The target, a bacterial AbfB domain-containing protein: MYISFQSFNFTELFIRHANFVGELTSVVSDLDKNDASFKIERGLGDTKLVSFRSLNFNSYYLRHQNFEIKLHENVGERFGGHEPDNQFLADATFIWRPGNADSTASSFESLNFPGRYIRHRNLHLYLESGDDDLFRKDSTFRIVPGFAQPTSPIIG

The starting design, a 64-residue minibinder: EEEEEEEEDDEFVFNLFKNMFGGKDLDDEELKKTSKKILREYKKKNGELDIENLFFFIKKYLKK

The predicted pose of the binder on its target:
Amino acid sequence: MYISFQSFNFTELFIRHANFVGELTSVVSDLDKNDASFKIERGLGDTKLVSFRSLNFNSYYLRHQNFEIKLHENVGERFGGHEPDNQFLADATFIWRPGNADSTASSFESLNFPGRYIRHRNLHLYLESGDDDLFRKDSTFRIVPGFAQPTSPIIG
Amino acid sequence: EEEEEEEEDDEFVFNLFKNMFGGKDLDDEELKKTSKKILREYKKKNGELDIENLFFFIKKYLKK
């Protein structure tokens, strides 16, 4: 099942990728729906945690890089693990926490930068820490059924 | 093989619970028992583990 991430404080906006950059936008077109749909997988860097795989770039995962959220390919997956990129695997792995602003929602803490969370700021996504109400709200998301799902063969 | 898959799923679900509820002064053994029970109930209804469906199942289960 694919899901989408609704912003806690901008409830009309959702996490999506755009040109391989993490953004918070409205979801209107079929492209928007695909860009905003992710599969929750066991963490690439720790199988007890989680990673987020893109619906429409199926070997690509959300990851932090220079404290920005990007959508990048797990190239080790394509080459059967011949050259694993341990930095990428860790960068793409998050701890699924109760929402910093609301414990019925969710926040996502970095595996390799403890205390830093996925958060929106100026409609882009970053990996940041904070201790004020704005940060708590900006780092809180609601998981909803995805705007898009993979096409399944009807025949069988 | 079946026992090994169940242990891996049990450990994942336990860690998910611990990460989501670890700040509530819950005992690890109680979390393990509860998470194992919930995963068993989930699998009776849904079969294979789907992390997103499990998450929604857990939230519904804890509303009681």

The site lay mostly on the target's strands. The binder's first helix ran past target Arg42, Lys48, Val50 and the stretch from Ile95 to Pro98, while its third helix reached target Met1, Ile3, Lys39 to Glu41, and Ile143. Both helices touched target Trp96. All structures and binding effects here came from computation, not experiment. Each candidate was built on the best design so far, the baseline, and compared with it.

The first candidate was Asn19Leu, at a first-helix residue that rested against target Ile95. Predicted binding was about the same, so the baseline stayed. The leucine reached target Trp96, Arg97 and Pro98, but binder Met20 let go of Trp96 and Arg97, suggesting that one contact had simply been traded for another.

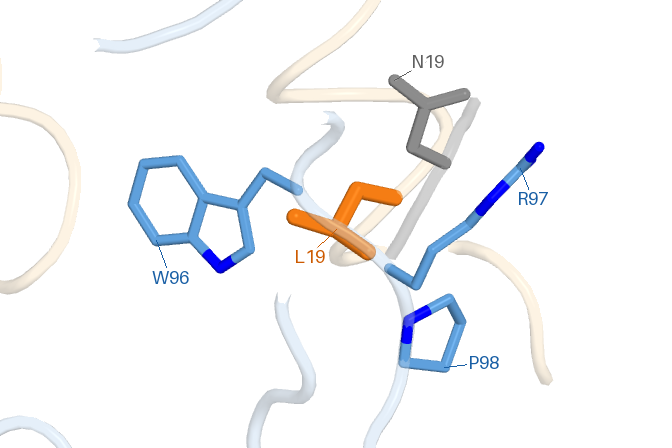
Asn19Leu, with the old binder laid onto the new pose: old side chain in gray, new in orange, and target Trp96, Arg97 and Pro98 in blue. Dashes in these pictures mark polar contacts in a single prediction; only those that persist from model to model count as bonds in the text.

Phe55Tyr added a hydroxyl to a third-helix ring that lay against target Trp96 and Ile143. It was predicted to improve binding and became the baseline. The tyrosine kept both contacts and hydrogen-bonded to target Ser106, so it may have helped here by adding a polar link without giving up aromatic packing.

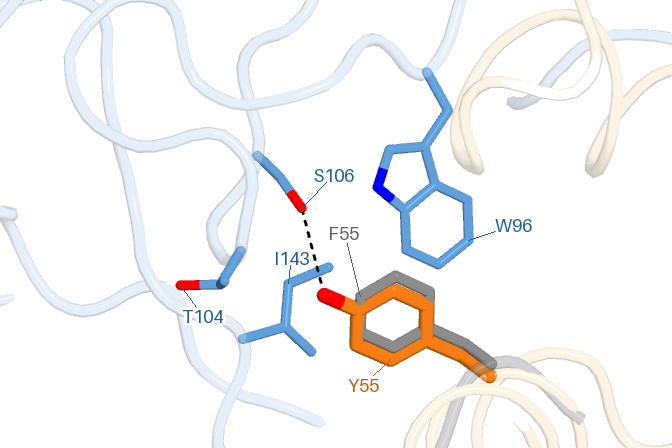
Phe55Tyr with target Trp96, Thr104, Ser106 and Ile143.

Next came Asp9Glu + Met20Asn + Ile51Val + Glu52Ile. Asp9 had formed a salt bridge with target Arg42, Met20 had covered target Trp96 to Pro98 and Ser106, and Ile51 had met target Ile40 and Glu41. Glu52 had lain against target Met1 and Ile3, pairing with Lys39 and bonding to the Ile40 backbone.

The set gave a predicted gain and was carried forward. Ile52 gave up those polar links to sit among target Ile3, Ile40, Trp96 and Ile143, a greasy patch that plausibly suited it better than a charged residue. Asn20 hydrogen-bonded to the backbone of target Trp96, and Val51 also reached that tryptophan. Glu9 only grazed target Arg42, whose salt bridge passed to binder Glu5. No single replacement could be credited, and the gain came even though Tyr55 lost its bond to target Ser106.

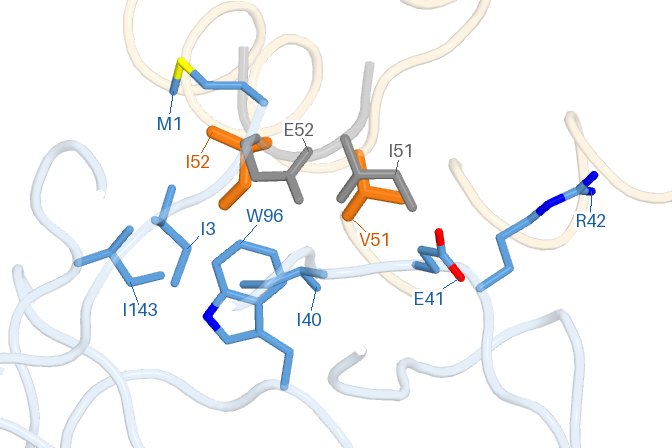
Glu52Ile + Ile51Val among target Ile3, Ile40, Glu41, Trp96 and Ile143.

Glu5Ile + Asn19Leu + Asn20Leu + Ile52Val replaced the polar partners of target Arg42, Arg97 and Trp96, respectively, and shortened the residue in the greasy patch. This was a far poorer predicted binder and was dropped. Leu19 lay along target Trp96 to Pro98, but Ile5 and Leu20 found no stable partner, and Val52 lost target Trp96 and Ile143. Both the missing polar bonds and the shorter reach may have mattered.

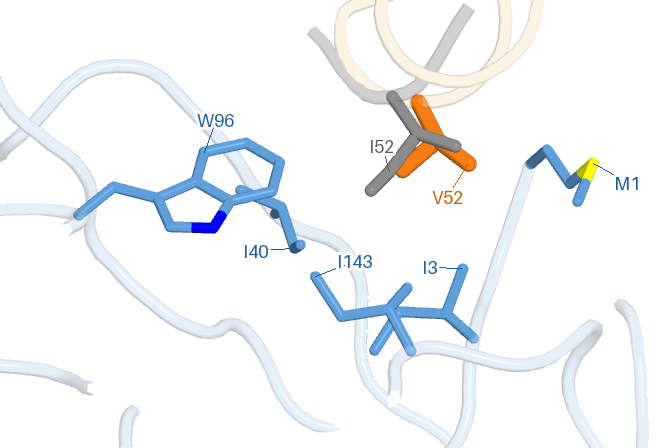
Ile52Val with target Met1, Ile3, Ile40, Trp96 and Ile143.

Glu1Asp + Asn15Ser + Phe56Tyr changed the binder's free tip, a residue leaning on target Lys48, and a ring against target Ile143. The candidate was a better predicted binder and took over as baseline. Ser15 stayed against Lys48 and added a hydrogen bond to its backbone, while Asp1 remained free and Tyr56 only brushed Ile143. Binder Lys59 lost its bond to the target Thr104 backbone. The serine's small hydroxyl offered a plausible explanation for the gain, but it was never tested alone.

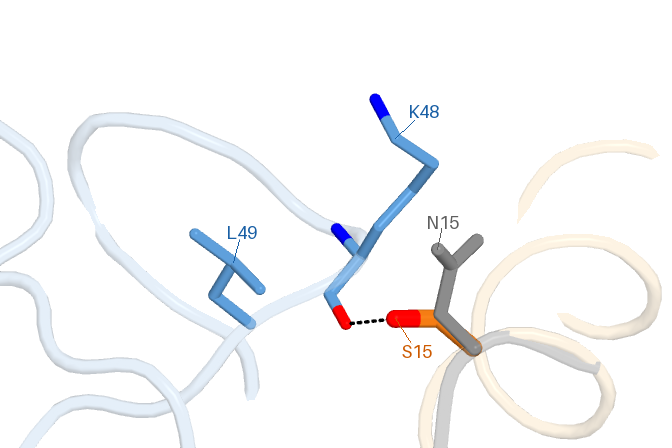
Asn15Ser beside target Lys48 and Leu49.

Gly23Met + Thr34Ile + Leu49Phe altered two binder loop positions and one in the second helix, none in lasting contact with the target. The combination was predicted to impair binding and was set aside. Phe49 reached target Arg42, while Met23 and Ile34 stayed off the interface. The contacts did not explain the loss.

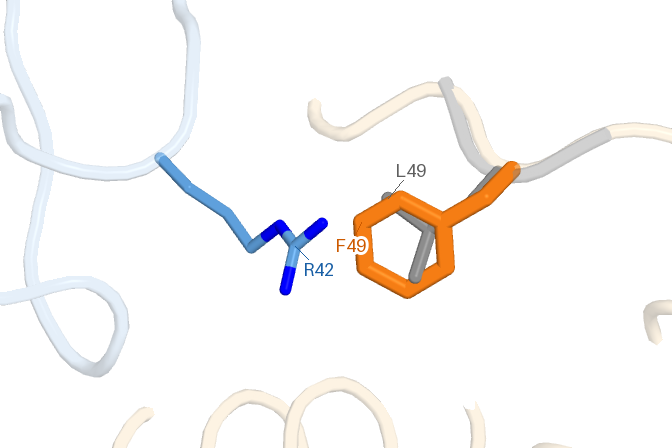
Binder Leu49Phe beside target Arg42.

In Glu11Lys + Phe12Val + Ser15Val + Tyr56Val, the first three old residues had all touched target Lys48, with Phe12 also meeting target Arg42 and Val50. Tyr56 had skimmed target Ile143. A large predicted loss ruled the candidate out, and it could not be placed reliably on the target. Removing a ring and a hydrogen bond while putting a positive charge near Lys48 may have undone the first helix's grip.

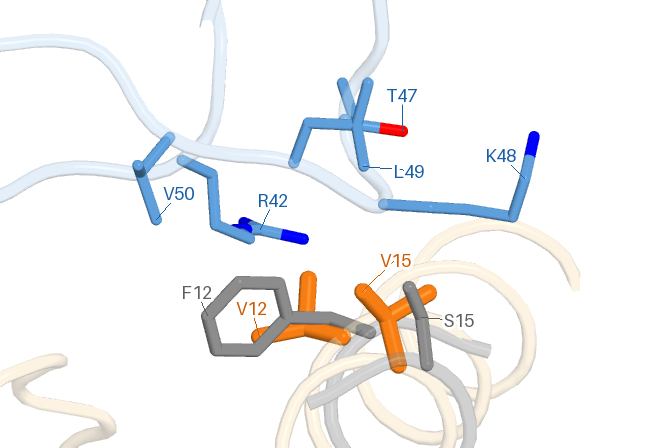
Phe12Val + Ser15Val, laid onto the earlier design's pose, with target Arg42, Lys48 and Val50.

Asp50Pro + Val51Ala + Tyr55Phe changed residues at and near the start of the third helix. Asp50 had bonded to the target Met1 backbone, Val51 had met target Ile40 and Glu41, and Tyr55 had rested on target Trp96. Predicted binding fell sharply, and the baseline stood. No dependable bound arrangement emerged, though proline's lack of a polar side chain and alanine's small size were possible causes.

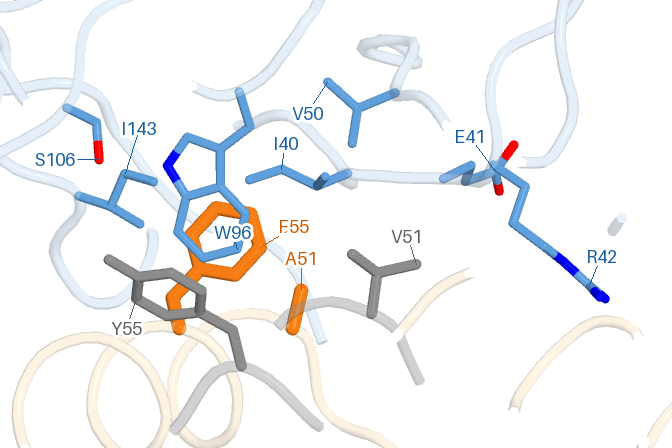
Val51Ala + Tyr55Phe with target Ile40, Glu41, Trp96 and Ile143.

Asn19Pro + Val51Tyr + Tyr55Ile replaced a hydrogen-bond partner of target Arg97 along with the same two third-helix residues. It was predicted to impair binding severely and was discarded. The binder's position was again uncertain. Proline tends to disrupt helices, and tyrosine may have been too bulky for the valine's space.

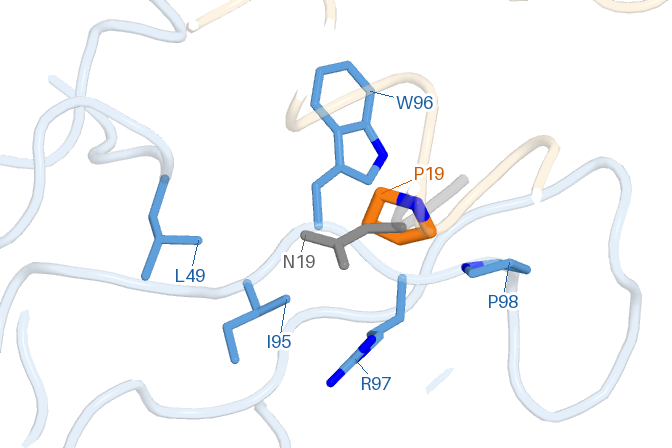
Asn19Pro near target Ile95, Trp96, Arg97 and Pro98.

Glu5His + Glu11Met + Phe12Leu + Tyr55Phe changed three binder residues around target Arg42, Lys48 and Val50, plus the ring on target Trp96. The result was a much poorer predicted binder, which was not kept. Met11 and Phe55 retained their partners, but His5 hardly reached Arg42, Leu12 lost Val50, and binder Leu16 came away from Trp96. The missing salt bridge and the smaller residue at position 12 were the likelier causes.

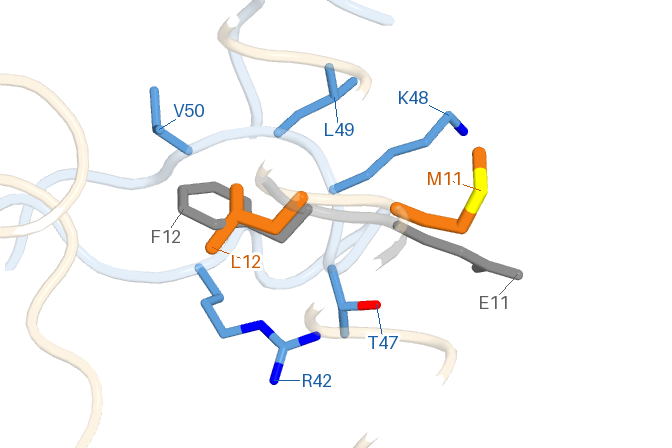
Phe12Leu + Glu11Met with target Arg42, Lys48 and Val50.

Ser15Asn + Asn20Met + Val51Ile + Ile52Glu restored four starting residues. Ser15 and Asn20 had bonded to the target backbone at Lys48 and Trp96, Val51 had touched target Ile40 and Glu41, and Ile52 had filled the greasy patch. The predicted loss was large, so the baseline held. Both backbone bonds vanished, as did the bridge from binder Glu5 to target Arg42, and Glu52 did not reach target Trp96 or Ile143. Renewed salt bridges to target Lys39 apparently could not compensate.

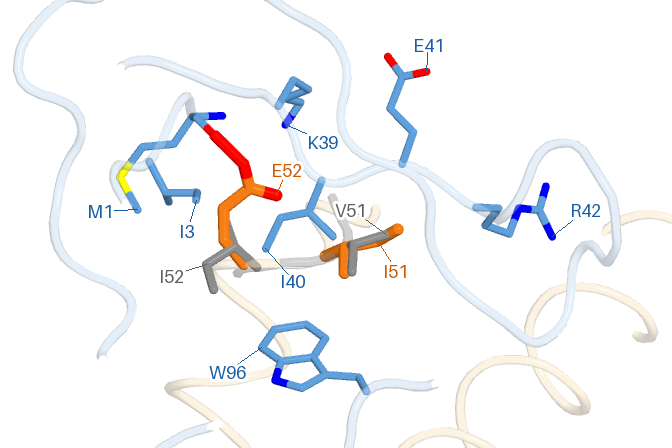
Ile52Glu + Val51Ile with target Ile3, Lys39, Ile40, Arg42 and Trp96.

Ser15Arg + Asn20Glu + Ile52Phe + Tyr55Asn put long, charged side chains at the same two backbone-bonding positions, enlarged the residue in the greasy patch, and removed the ring against target Trp96. This candidate was rejected as a far poorer predicted binder. Without a trustworthy model of the complex, a mismatch in size and polarity could only be suspected.

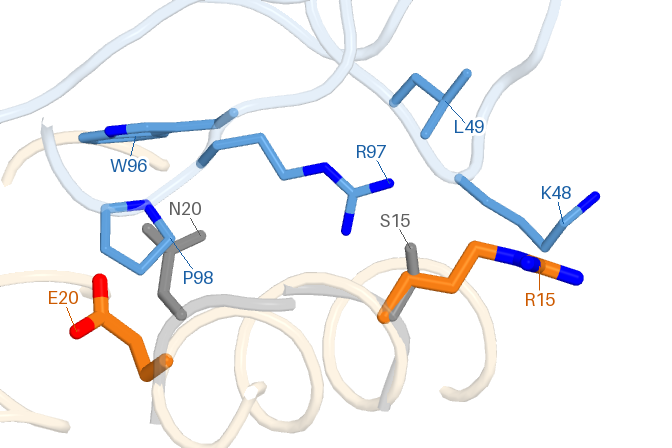
Ser15Arg + Asn20Glu, laid onto the earlier design's pose, near target Lys48, Trp96 and Arg97.

Phe12Met changed only the ring that spanned target Arg42, Lys48 and Val50. It was predicted to impair binding greatly, and phenylalanine stayed. Methionine held on to Lys48 alone. Elsewhere, binder Glu5 lost its salt bridge and Ile52 slipped off target Met1 and Ile143. A broad, rigid ring can lie across the long hydrocarbon stems of arginine and lysine, and it probably seated the binder in a way a flexible chain could not.

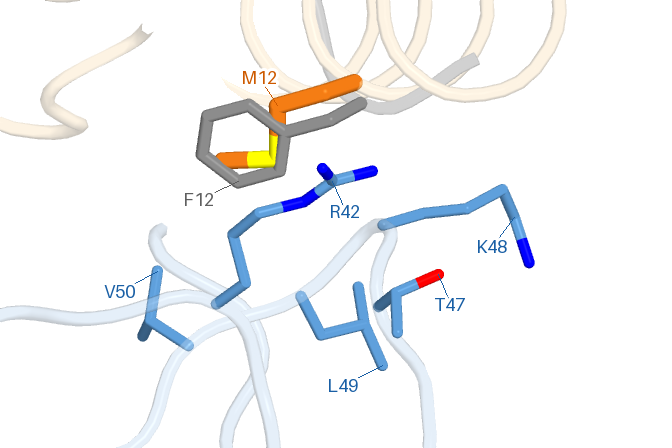
Phe12Met with target Arg42, Lys48 and Val50.

Lys60Glu reversed a charge on the third helix, at a position with no regular target partner. Predicted binding was essentially unchanged, and the replacement was not adopted. The glutamate found no partner either, which likely explained why the charge mattered so little.

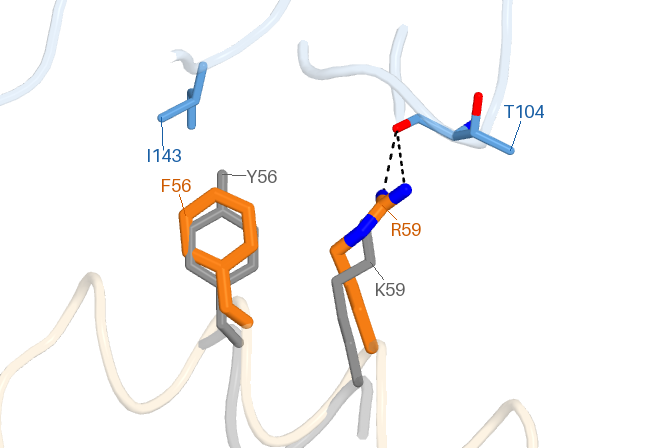
Lys60Glu, with no target residue near enough to be drawn.

Glu5Asp + Asn19Asp + Asn20Ile altered the salt bridge to target Arg42 and the hydrogen bonds to target Arg97 and the Trp96 backbone. It brought a steep predicted loss and went no further. Asp19 formed a salt bridge with Arg97, but Asp5 lost Arg42, perhaps because it was one carbon shorter. Ile20 still touched Trp96 but had no polar side chain to bond with. The new charge pair seemed not to repay those losses.

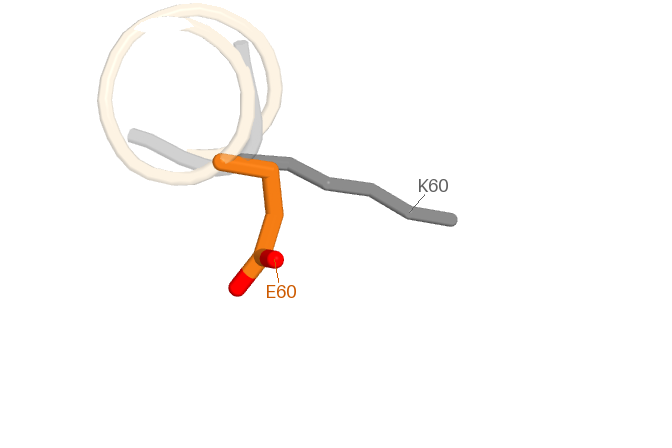
Asn19Asp + Asn20Ile along target Ile95 to Pro98.

Phe12Val put a small, branched side chain in place of the ring on target Arg42, Lys48 and Val50. The candidate was a much poorer predicted binder, leaving the baseline in place. Valine touched only Arg42, while binder Glu5 lost its bridge and Leu16 left target Trp96. As with methionine, being hydrophobic did not seem to be enough without the ring's breadth.

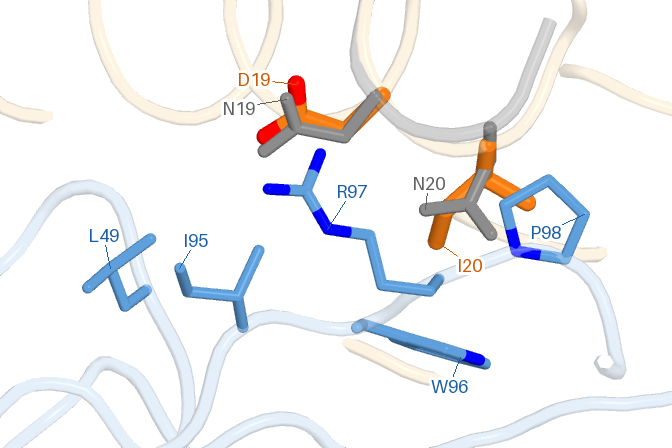
Phe12Val with target Arg42, Lys48 and Val50.

Leu49Phe was then tried alone, at the binder loop position that made no lasting target contact. Predicted binding stayed roughly level, so leucine was retained. The ring again met target Arg42, to no evident benefit. This suggested that the earlier loss with Gly23Met + Thr34Ile + Leu49Phe came from the other two replacements or from the combination.

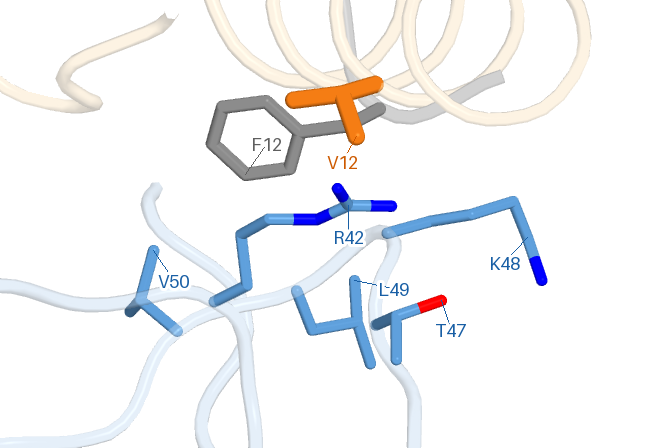
Binder Leu49Phe and target Arg42.

Ser15Asn + Asn20His + Tyr55Phe + Tyr56Phe changed the residues bonded to the target backbone at Lys48 and Trp96, and took the hydroxyls off the rings by target Trp96 and Ile143. It made little difference to predicted binding, and the baseline remained. Asn15 lost the Lys48 bond, but His20 bonded to the backbone of both target Trp96 and Arg97. Phe56 settled against Ile143, and binder Lys59 regained its bond to target Thr104, so gains and losses may have cancelled.

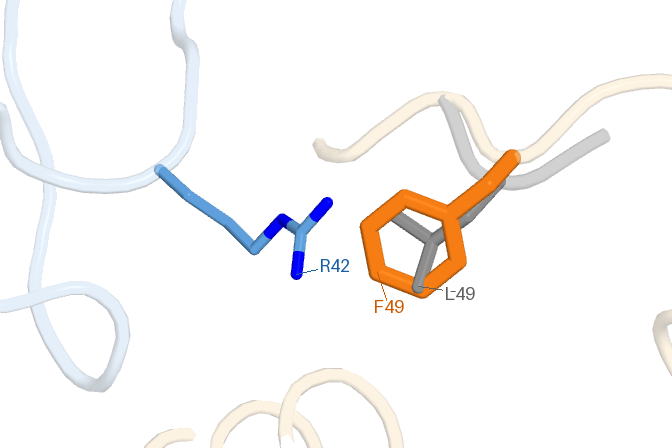
Asn20His + Ser15Asn with target Lys48, Trp96, Arg97 and Ser106.

Leu16Phe + Tyr56Phe + Lys59Arg, tried on this same baseline between Phe12Met and Lys60Glu, changed a residue against target Trp96 and two that only skimmed target Ile143 and Thr104. It gave a large predicted loss and was not kept. Phe16 still met Trp96, Phe56 lay against Ile143, and Arg59 bonded to the Thr104 backbone. However, binder Glu5, Phe12 and Asp50 lost their links to target Arg42, Val50 and Met1, respectively, perhaps because the bulkier Phe16 shifted the binder.

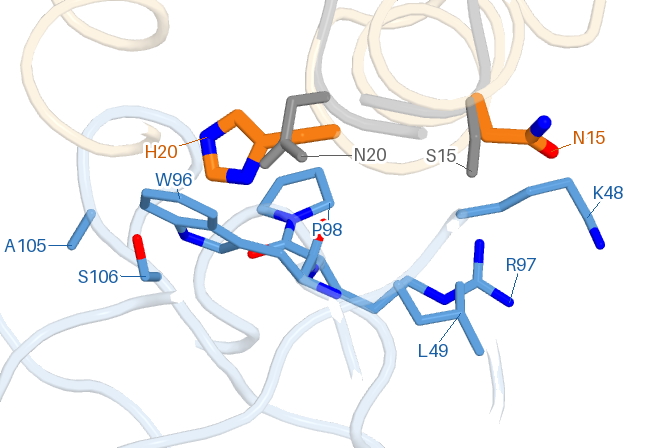
Lys59Arg + Tyr56Phe with target Thr104 and Ile143.

The best design overall carried Glu1Asp + Asp9Glu + Asn15Ser + Met20Asn + Ile51Val + Glu52Ile + Phe55Tyr + Phe56Tyr. It was a far better predicted binder than the start, with a confidently modelled interface.

Its sequence: DEEEEEEEEDEFVFSLFKNNFGGKDLDDEELKKTSKKILREYKKKNGELDVINLYYFIKKYLKK

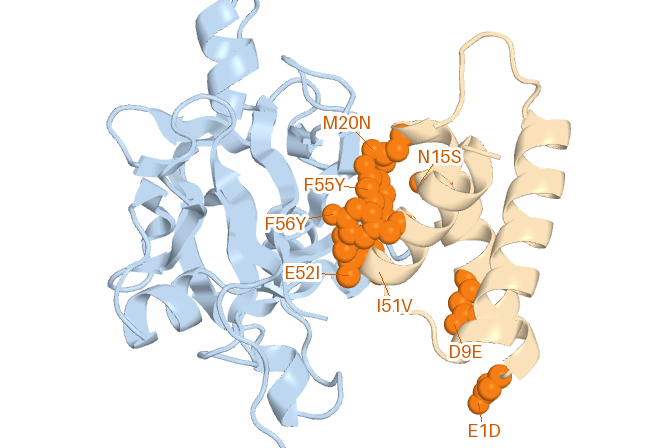
The final complex, with the target in pale blue, the binder in pale orange, and side chains that differ from the start as orange spheres.

On the binder's first helix, the predictions favored phenylalanine at position 12, across target Arg42, Lys48 and Val50. This was the clearest lesson, since methionine or valine alone caused a large predicted loss. Glutamates at 5 and 8 paired with Arg42, and Leu16 rested on target Trp96. Combined replacements pointed to polar side chains that could bond to the target backbone: serine at 15, and asparagine or perhaps histidine at 20.

Around the third helix, the predictions favored aspartate at 50 for the target Met1 backbone, valine at 51, isoleucine at 52 in the hydrophobic patch, and an aromatic ring at 55 against target Trp96, though this evidence also came mostly from combinations. They argued against shrinking position 12, shortening or neutralizing Glu5, making position 20 hydrophobic, returning a charge to 52, or putting proline in an interface helix. An extra contact at binder position 49 and a charge reversal at 60 brought no predicted benefit.